Reading an antibody interface with ClpS

The starting design was an antibody Fv whose heavy and light chains sat across helices, strands and loops of ClpS, the ATP-dependent Clp protease adapter protein from Actinomycetes. All structures and changes in binding came from computation, not measurement.

Target: MTTPVATEQTQVEPAGAEVGAEDSPWQTVVWNDPVNLMSYVTYVFQKLFGYSRDHATKLMLDVHHKGRATVSSGSREKVEADVTRLHAAGLWATMEKA

Starting design: VH: DVQLQESGPSLVKPSQTLSLTCSVTGDSIKVNPWSWIRKFPGNRLEYMGYVEYDGSTNYNPSLKSRISITRDTSKNQYYLDLNSVTTEDTATYYCANHGMVYWGQGTLVTVSA VL: DIVLTQSPATLSVTPGNSVSLSCRASQSIITSLHWYQQKSHESPRLLIKYVSNLLSGIPSRFSGSGSGTDFTLSINSVETEDFGMYFCQQWTGSSTTFGGGTKLEIK

The two are predicted to dock like this:
């Protein structure tokens, strides 16, 4: 298998993920909640945001190790919707300007 | 089973610094934010602030010039210092975890000449 | 600052009757509204988070509803252990505020 996968690791180009910060004045923050299993948190991030397992796992580990993670960003309306869905899934979420 | 316990003086003179300790058992203070809240006579609750995993803090703006929240992860304790107190700072002080599911029993601090 | 206004300030009720306590926010807080009970000489006890999610161990006679700016805590068939103070709290962003409280007392 000689796919150029190694040369296309740029899908993980986190710099591209930060482009939205300038056009995305709001951020969704998820806080660690000891009642939620790590695997459940990973699942919720995949289900609600369509993230890969690897990306969702990285966010969950930030929640677990740092007590919080920024899990989405965008317009106030988008982030309000994201927070509402996270609350419905039983996660502690807040929003703040970037 | 998480338990929090406030300790410190019950009487502080005006202009002094009010200093309290929260001792935590059953969970580590290294990761999650840990908070201080107070209840005034007349039952008004005020959120004071929290300390995060890396020691950084977030304070109620009304207290920002006078408040300091610190921690000692080796003792599993975190602390409140409130400078330049007045009689208006008389309250019951609580420590709590960041989800505010677990609270200490509270300690009444009276500020009086 | 987001101001939470609770009403009534005091509510007198005979055990067995049902009550509703109001919390109104000065601006939309979406679903970031929590309810606490505090009995005399006790610490606050979280009853409900995010409007309607009862914490484990909270009796099912407690329920919450609302969204945006208007929120309600309902207690169906009040029991003697329910008397005390009830506070709402908003935590929409990096800071949080509490309502002024409703005292639930025996009639």
């Amino acid at each position: 298998m000689t796919t150029p996968v190694a040369t296309e690791q740029t899908q993980v180009e986190p710099a591209g993920a930060e482009v939205g910060a300038e056009d995305s004045p709001w951020q969704t923050v998820v806080w660690n909640d000891p009642v939620n299993l790590m695997s459940y948190v990973t699942y919720v991030f995949q289900k609600l945001f369509g993230y890969s397992r690897d990306h969702a796992t990285k966010l969950m580990l930030d929640v677990h190790h740092k007590g919080r993670a920024t899990v989405s960003s965008g317009s106030r309306e988008k982030v309000e919707a994201d927070v509402t869905r996270l609350h419905a899934a039983g996660l502690w979420a807040t929003m703040e300007k970037a | 089973d998480v338990q929090l316990q406030e300790s410190g003086p019950s009487l502080v003179k005006p202009s002094q610094t009010l200093s309290l300790t929260c001792s935590v058992t059953g969970d580590s203070i290294k990761v999650n934010p840990w908070s201080w809240i107070r209840k005034f006579p007349g039952n008004r609750l005020e959120y004071m602030g929290y300390v995060e995993y890396d020691g950084s803090t977030n304070y109620n703006p009304s207290l920002k010039s006078r408040i300091s929240i610190t921690r000692d992860t080796s003792k599993n304790q975190y602390y409140l210092d409130l400078n330049s107190v007045t009689t208006e700072d008389t309250a019951t002080y609580y420590c709590a975890n960041h989800g505010m599911v677990y609270w200490g029993q509270g300690t009444l601090v009276t500020v009086s000449a | 600052d987001i101001v939470l206004t609770q009403s009534p300030a005091t509510l007198s009720v005979t055990p067995g009757n049902s009550v509703s306590l109001s919390c109104r926010a000065s601006q939309s807080i979406i679903t970031s509204l929590h309810w606490y009970q505090q009995k005399s000489h006790e610490s606050p006890r979280l009853l409900i988070k995010y409007v309607s999610n009862l914490l484990s161990g909270i009796p099912s006679r407690f329920s919450g509803s609302g969204s945006g700016t208007d929120f309600t805590l309902s207690i169906n068939s009040v029991e003697t252990e329910d008397f005390g103070m009830y506070f709402c709290q908003q935590w929409t962003g990096s800071s949080t505020t509490f309502g002024g409280g409703t005292k639930l007392e025996i009639k």

Numbering is sequential along each chain; H: and L: mark the heavy and light chains, and unprefixed residues belong to ClpS. Initially, H:His98, L:Tyr50 and L:Trp91 gathered around Trp92, while L:Thr31 hydrogen-bonded to His87. Salt bridges joined H:Glu52 to Arg68 and L:Lys49 to Asp33. Each variant was built from and compared with the best design so far, called the reference.

Asparagine in place of L:Tyr50, in CDR-L2, was predicted to stabilize the complex greatly and became the reference. Tyrosine had rested against His87 and Trp92. Asparagine stayed against His87 and hydrogen-bonded to it and to the Leu91 backbone, while L:Asn53 gained a bond to the His87 backbone. A compact amide, able to donate and accept hydrogen bonds, apparently suited this site.

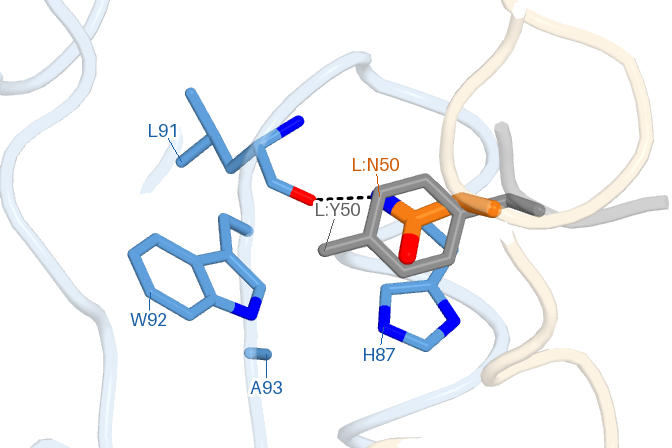
Asparagine (orange) in place of L:Tyr50 (gray), with target residues His87, Leu91 and Trp92 (blue). In every panel, a dashed line is a polar contact in that particular model; the text follows the consensus of the predictions, so the two can differ.

Serine in place of L:Asn50, with proline in place of L:Asn53, was predicted to destabilize the complex. Both positions lost their hydrogen bonds to the target. Serine was probably too short, and proline has no donor.

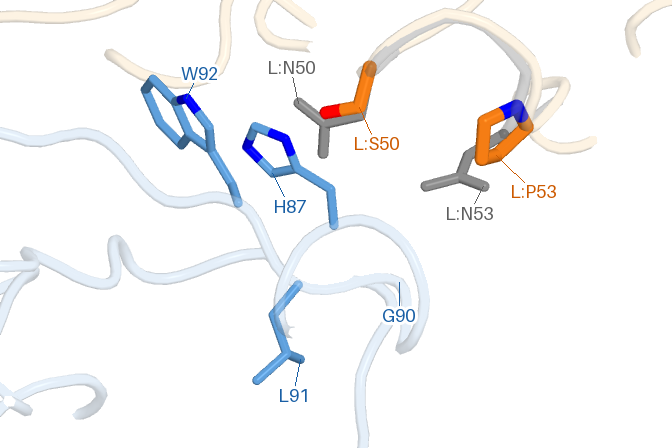
Serine and proline in place of L:Asn50 and L:Asn53, near His87 and Leu91.

For glutamine in place of L:Ser32, in CDR-L1, the prediction was a large destabilization. Serine had only grazed Val83, His87 and Ala93. Glutamine hydrogen-bonded to the Met95 backbone, but the pose shifted and L:Thr92 lost its own backbone bond there, suggesting too little room for the longer side chain.

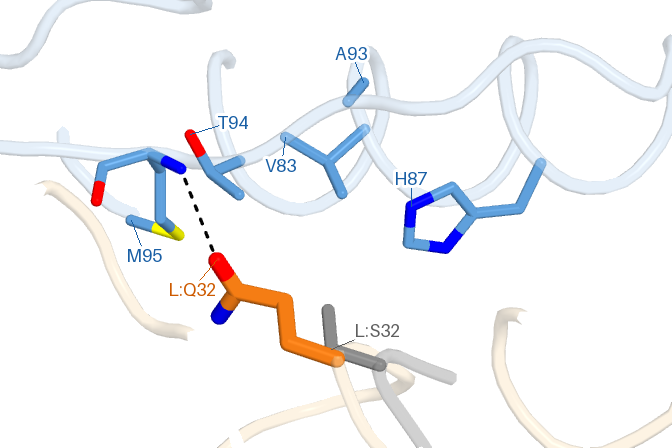
Glutamine in place of L:Ser32, near Val83, His87 and Met95.

Tryptophan in place of H:Tyr50, in CDR-H2, left predicted stability about the same and was not kept. Either ring merely brushed Trp31. Elsewhere, Trp92 exchanged contact with H:His98 for contacts with L:His34 and L:Leu46.

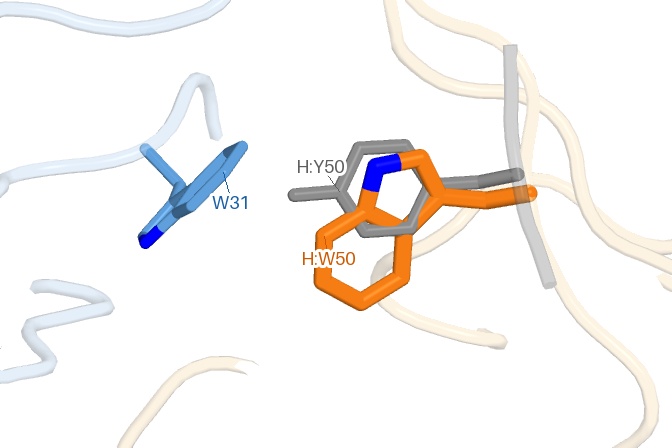
Tryptophan in place of H:Tyr50, beside Trp31.

Tyrosine in place of L:Trp91, in CDR-L3, was predicted to destabilize the complex. It still lay against Trp92, but the hydrogen bonds from L:Asn50 to His87 and L:Thr92 to Met95 disappeared. The larger indole may have held those neighbours in position.

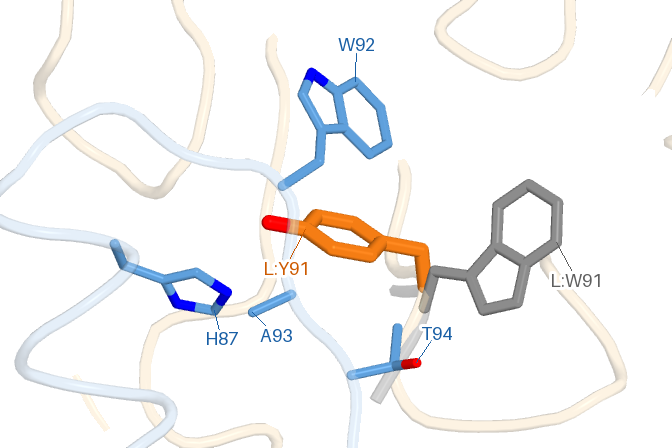
Tyrosine in place of L:Trp91, near His87, Trp92 and Thr94.

Phenylalanine in place of both H:Tyr53 and L:Trp91 lowered predicted stability. The CDR-H2 ring stayed against Lys66, and L:Phe91 touched His87 and Thr94 as well as Trp92. Yet the same bonds to His87 and Met95 were lost, which the added packing apparently could not offset.

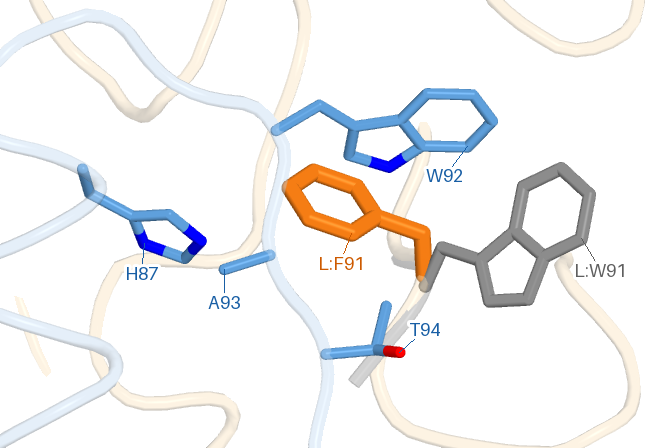
Phenylalanine in place of L:Trp91, near His87, Trp92 and Thr94.

Glutamate in place of L:Ile30, in CDR-L1, was predicted to destabilize the complex severely. Isoleucine had leaned on Glu80 in a target helix, whereas this variant could not be placed reliably. Repulsion between carboxylates was a plausible cause.

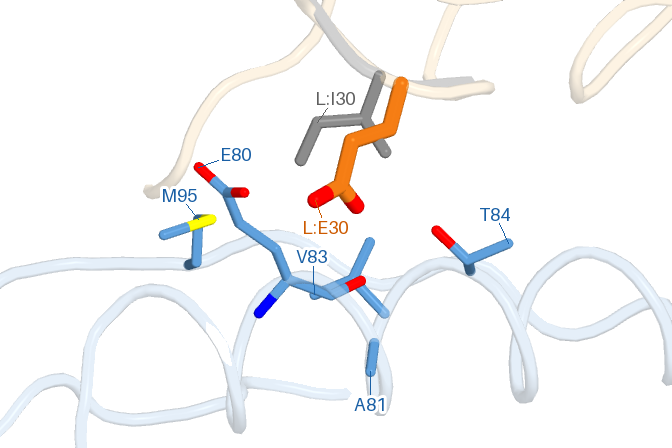
Glutamate in place of L:Ile30, overlaid on the earlier pose, near Glu80, Val83 and Thr84.

With leucine in place of L:Ser94, in CDR-L3, predicted stability hardly changed, and the reference stood. Serine had no steady partner, while leucine reached Glu96. A hydrocarbon probably gained little from touching a charged residue.

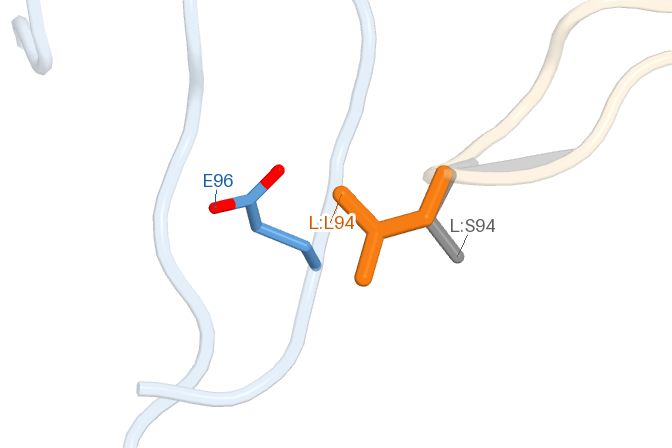
Leucine in place of L:Ser94, beside Glu96.

Glycine in place of L:His34, in CDR-L1, together with leucine in place of L:Trp91, was predicted to destabilize the complex. Glycine gave up a faint contact with Trp92. Leucine still met that ring, but the bonds from L:Asn50 to His87 and L:Thr92 to Met95 again broke, perhaps for lack of supporting bulk.

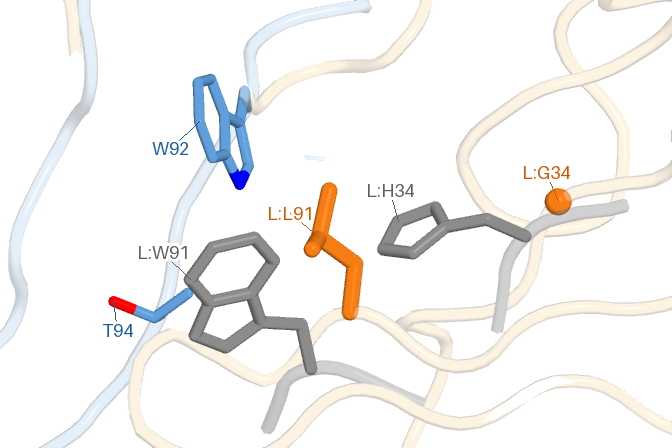
Glycine and leucine in place of L:His34 and L:Trp91, near Trp92 and Thr94.

Aspartate in place of L:Asn50 and lysine in place of L:Trp91 brought a large predicted destabilization. No dependable binding arrangement emerged. Aspartate lacks the amide's donor, and lysine put a charge where an indole had met Trp92, so either could have been responsible.

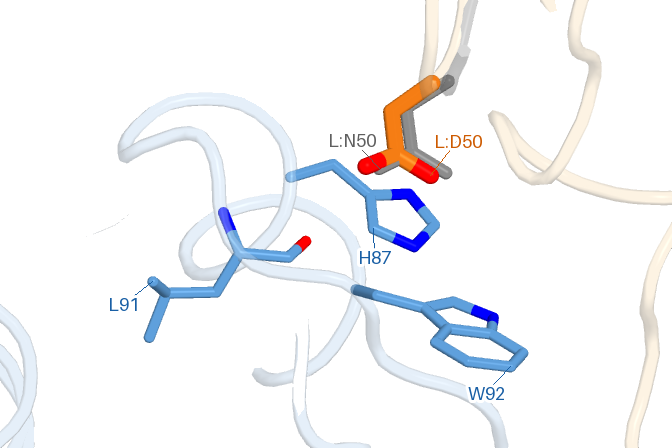
Aspartate in place of L:Asn50, near His87, Leu91 and Trp92.

Arginine in place of H:Glu52, in CDR-H2, plus serine in place of H:Gly99, in CDR-H3, was predicted to destabilize the complex strongly. The salt bridge to Arg68 became a close approach of positive charges, a likely penalty. Serine touched Trp92 more fully than glycine had, but L:Thr92 lost its Met95 bond.

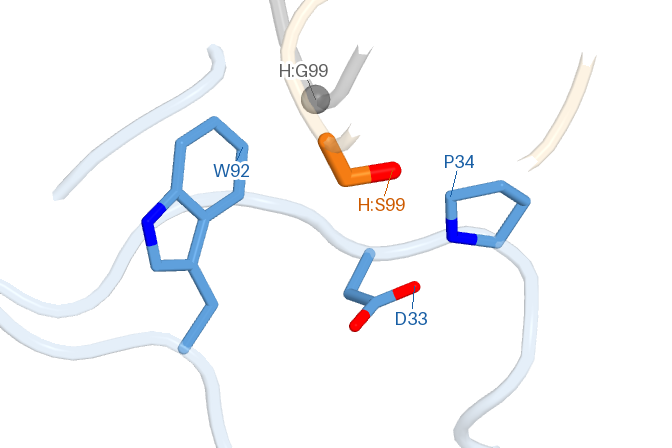
Serine in place of H:Gly99, near Asp33, Pro34 and Trp92.

Serine in place of H:Val31, in CDR-H1, and methionine in place of L:Leu55, in CDR-L2, were predicted to stabilize the complex, and both entered the reference. Serine kept valine's contact with His65 and added a backbone hydrogen bond with Gly67, against which H:Pro33 now settled. Trp92 traded H:His98 for L:His34 and L:Leu46. Neither L:Leu55 nor its replacement steadily touched the target, but the mutations were not tested separately.

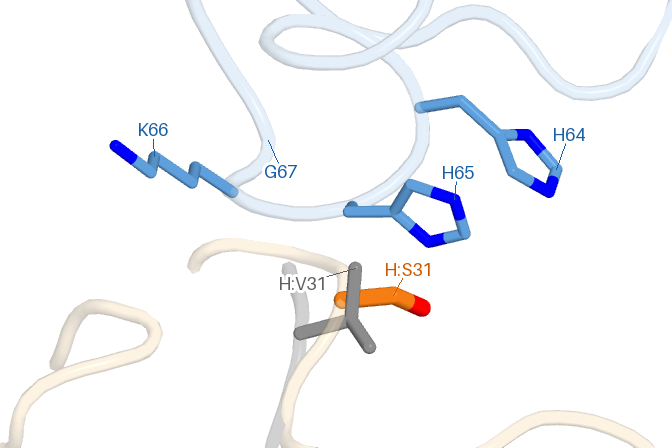
Serine in place of H:Val31, near His65, Lys66 and Gly67.

Threonine in place of H:Ser28, in CDR-H1, with tyrosine in place of L:Asn50, sharply reduced predicted stability. The heavy-chain position had no steady contact before or after. Tyrosine covered His87, Leu91 and Trp92 and bonded to the Ala93 backbone, but asparagine's hydrogen bonds vanished, as did the backbone bonds from L:Thr31 to His87 and L:Thr92 to Met95. The ring seemed to disrupt the polar network.

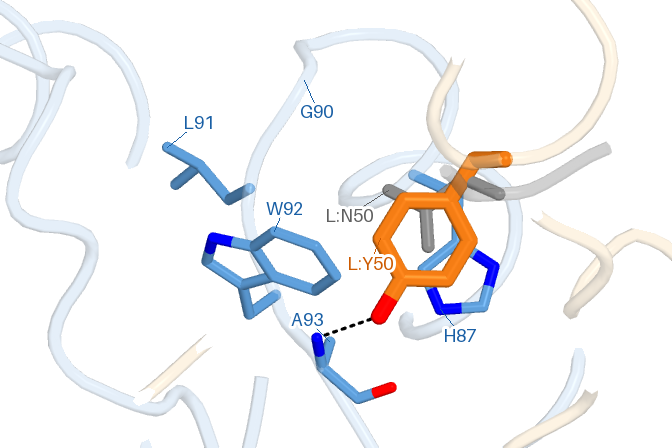
Tyrosine in place of L:Asn50, near His87, Leu91, Trp92 and Ala93.

Alanine in place of H:Pro33, in CDR-H1, and proline in place of H:Gly99 were predicted to stabilize the complex, and the pair was carried forward. Alanine left Gly67 and only skimmed Trp31, which also lost H:His98. However, H:Asn32 gained a backbone bond with Lys66, and the new proline pressed against Trp92. Loosening one loop while stiffening another may have improved the fit.

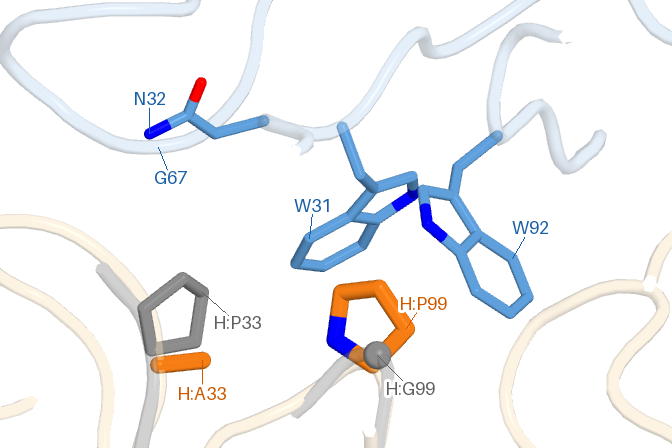
Alanine and proline in place of H:Pro33 and H:Gly99, near Trp31, Gly67 and Trp92.

A variant with valine in place of L:Asn50 and serine in place of L:Thr92 was predicted to destabilize the complex. Serine preserved the CDR-L3 backbone bond to Met95. Valine touched His87 but could not supply asparagine's hydrogen bonds, and L:Asn53 also lost its bond, making CDR-L2 the likelier source of the loss.

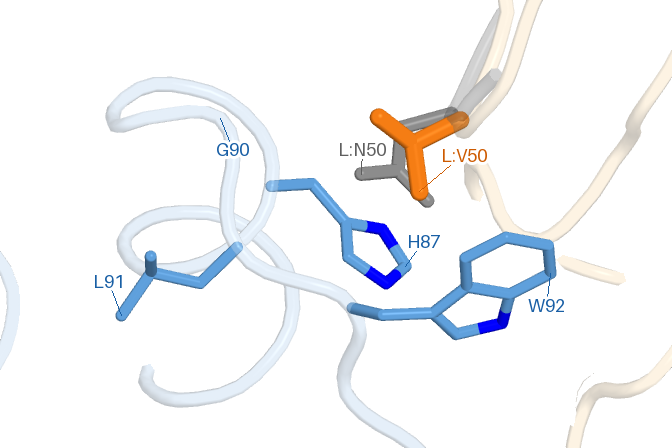
Valine in place of L:Asn50, near His87, Gly90 and Leu91.

With lysine in place of H:Pro99 and asparagine in place of L:Thr31, in CDR-L1, predicted stability fell steeply. Proline had contacted Trp92, and threonine had hydrogen-bonded to His87. The variant's placement was too uncertain to show which mutation mattered.

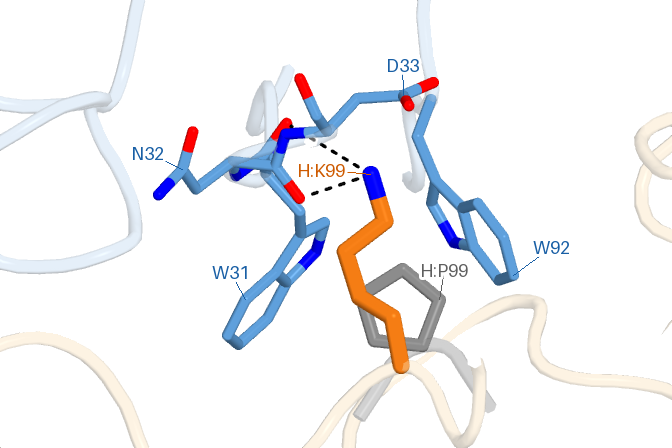
Lysine in place of H:Pro99, near Trp31, Asp33 and Trp92.

Threonine in place of L:Ser32, combined with methionine in place of L:Trp91, was predicted to destabilize the complex. Threonine made fuller contact with His87. Methionine retained the contacts that tryptophan now made with Trp31 and Thr94 but lost Trp92, and the Met95 bond disappeared. A flexible chain seemed a poor substitute for the broad ring.

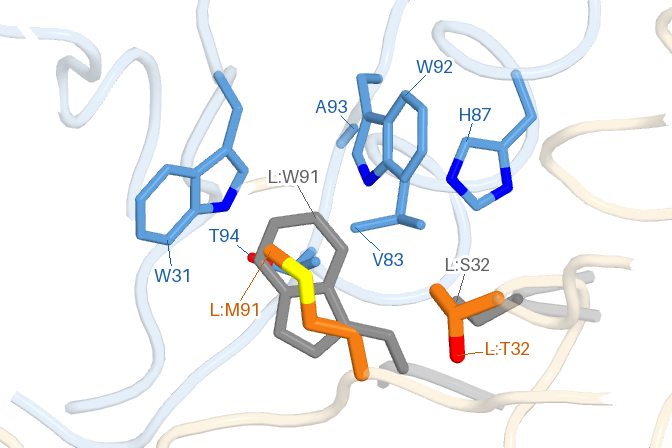
Threonine and methionine in place of L:Ser32 and L:Trp91, near Trp31, His87 and Trp92.

Tryptophan in place of H:Tyr53 and glutamine in place of L:Thr31 were predicted to destabilize the complex greatly. The new ring still rested on Lys66, but glutamine scarcely met His87, losing threonine's hydrogen bonds. H:Asn32 moved its backbone bond from Lys66 to His65, and the Met95 bond broke. The loss at His87 probably contributed.

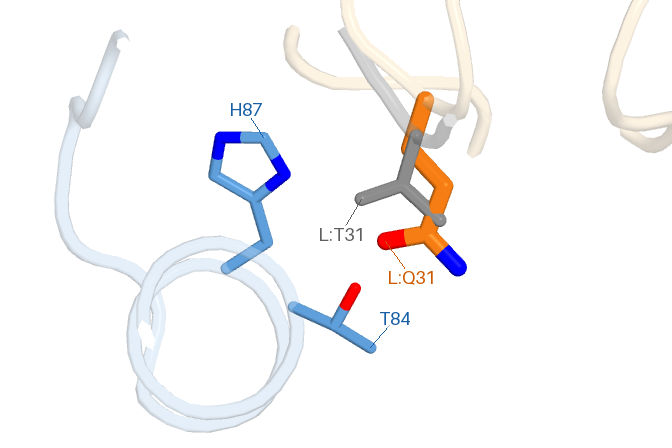
Glutamine in place of L:Thr31, near Thr84 and His87.

The best design carried L:Asn50, L:Met55, H:Ser31, H:Ala33 and H:Pro99. It was predicted to form a far more stable complex than the start, with a confidently modelled interface.

Final design: VH: DVQLQESGPSLVKPSQTLSLTCSVTGDSIKSNAWSWIRKFPGNRLEYMGYVEYDGSTNYNPSLKSRISITRDTSKNQYYLDLNSVTTEDTATYYCANHPMVYWGQGTLVTVSA VL: DIVLTQSPATLSVTPGNSVSLSCRASQSIITSLHWYQQKSHESPRLLIKNVSNLMSGIPSRFSGSGSGTDFTLSINSVETEDFGMYFCQQWTGSSTTFGGGTKLEIK

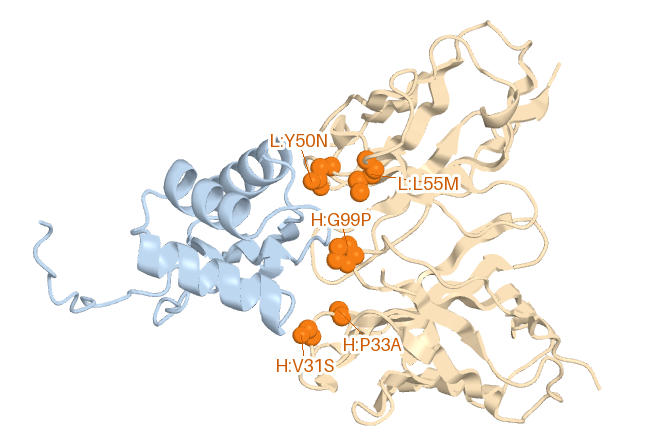
The final complex, with ClpS pale blue, the binder pale orange and mutated side chains as orange spheres.

Overall, the predictions favored compact polar side chains around His87: asparagine at L:50, the only mutation shown to help alone, supported by L:Thr31 and L:Asn53. Around Trp92 they favored tryptophan at L:91 and, as part of a pair with H:Ala33, proline at H:99. The best model also kept uncharged L:Ile30 against Glu80, the salt bridges from H:Glu52 to Arg68 and L:Lys49 to Asp33, and CDR-H1 hydrogen bonds to the backbone of His65 and Lys66.

The predictions argued against like charges facing Glu80 or Arg68, a long side chain at L:32 and smaller replacements for L:Trp91. Every variant seen to lose the backbone bond between L:Thr92 and Met95 had lower predicted stability, whatever contacts it gained elsewhere.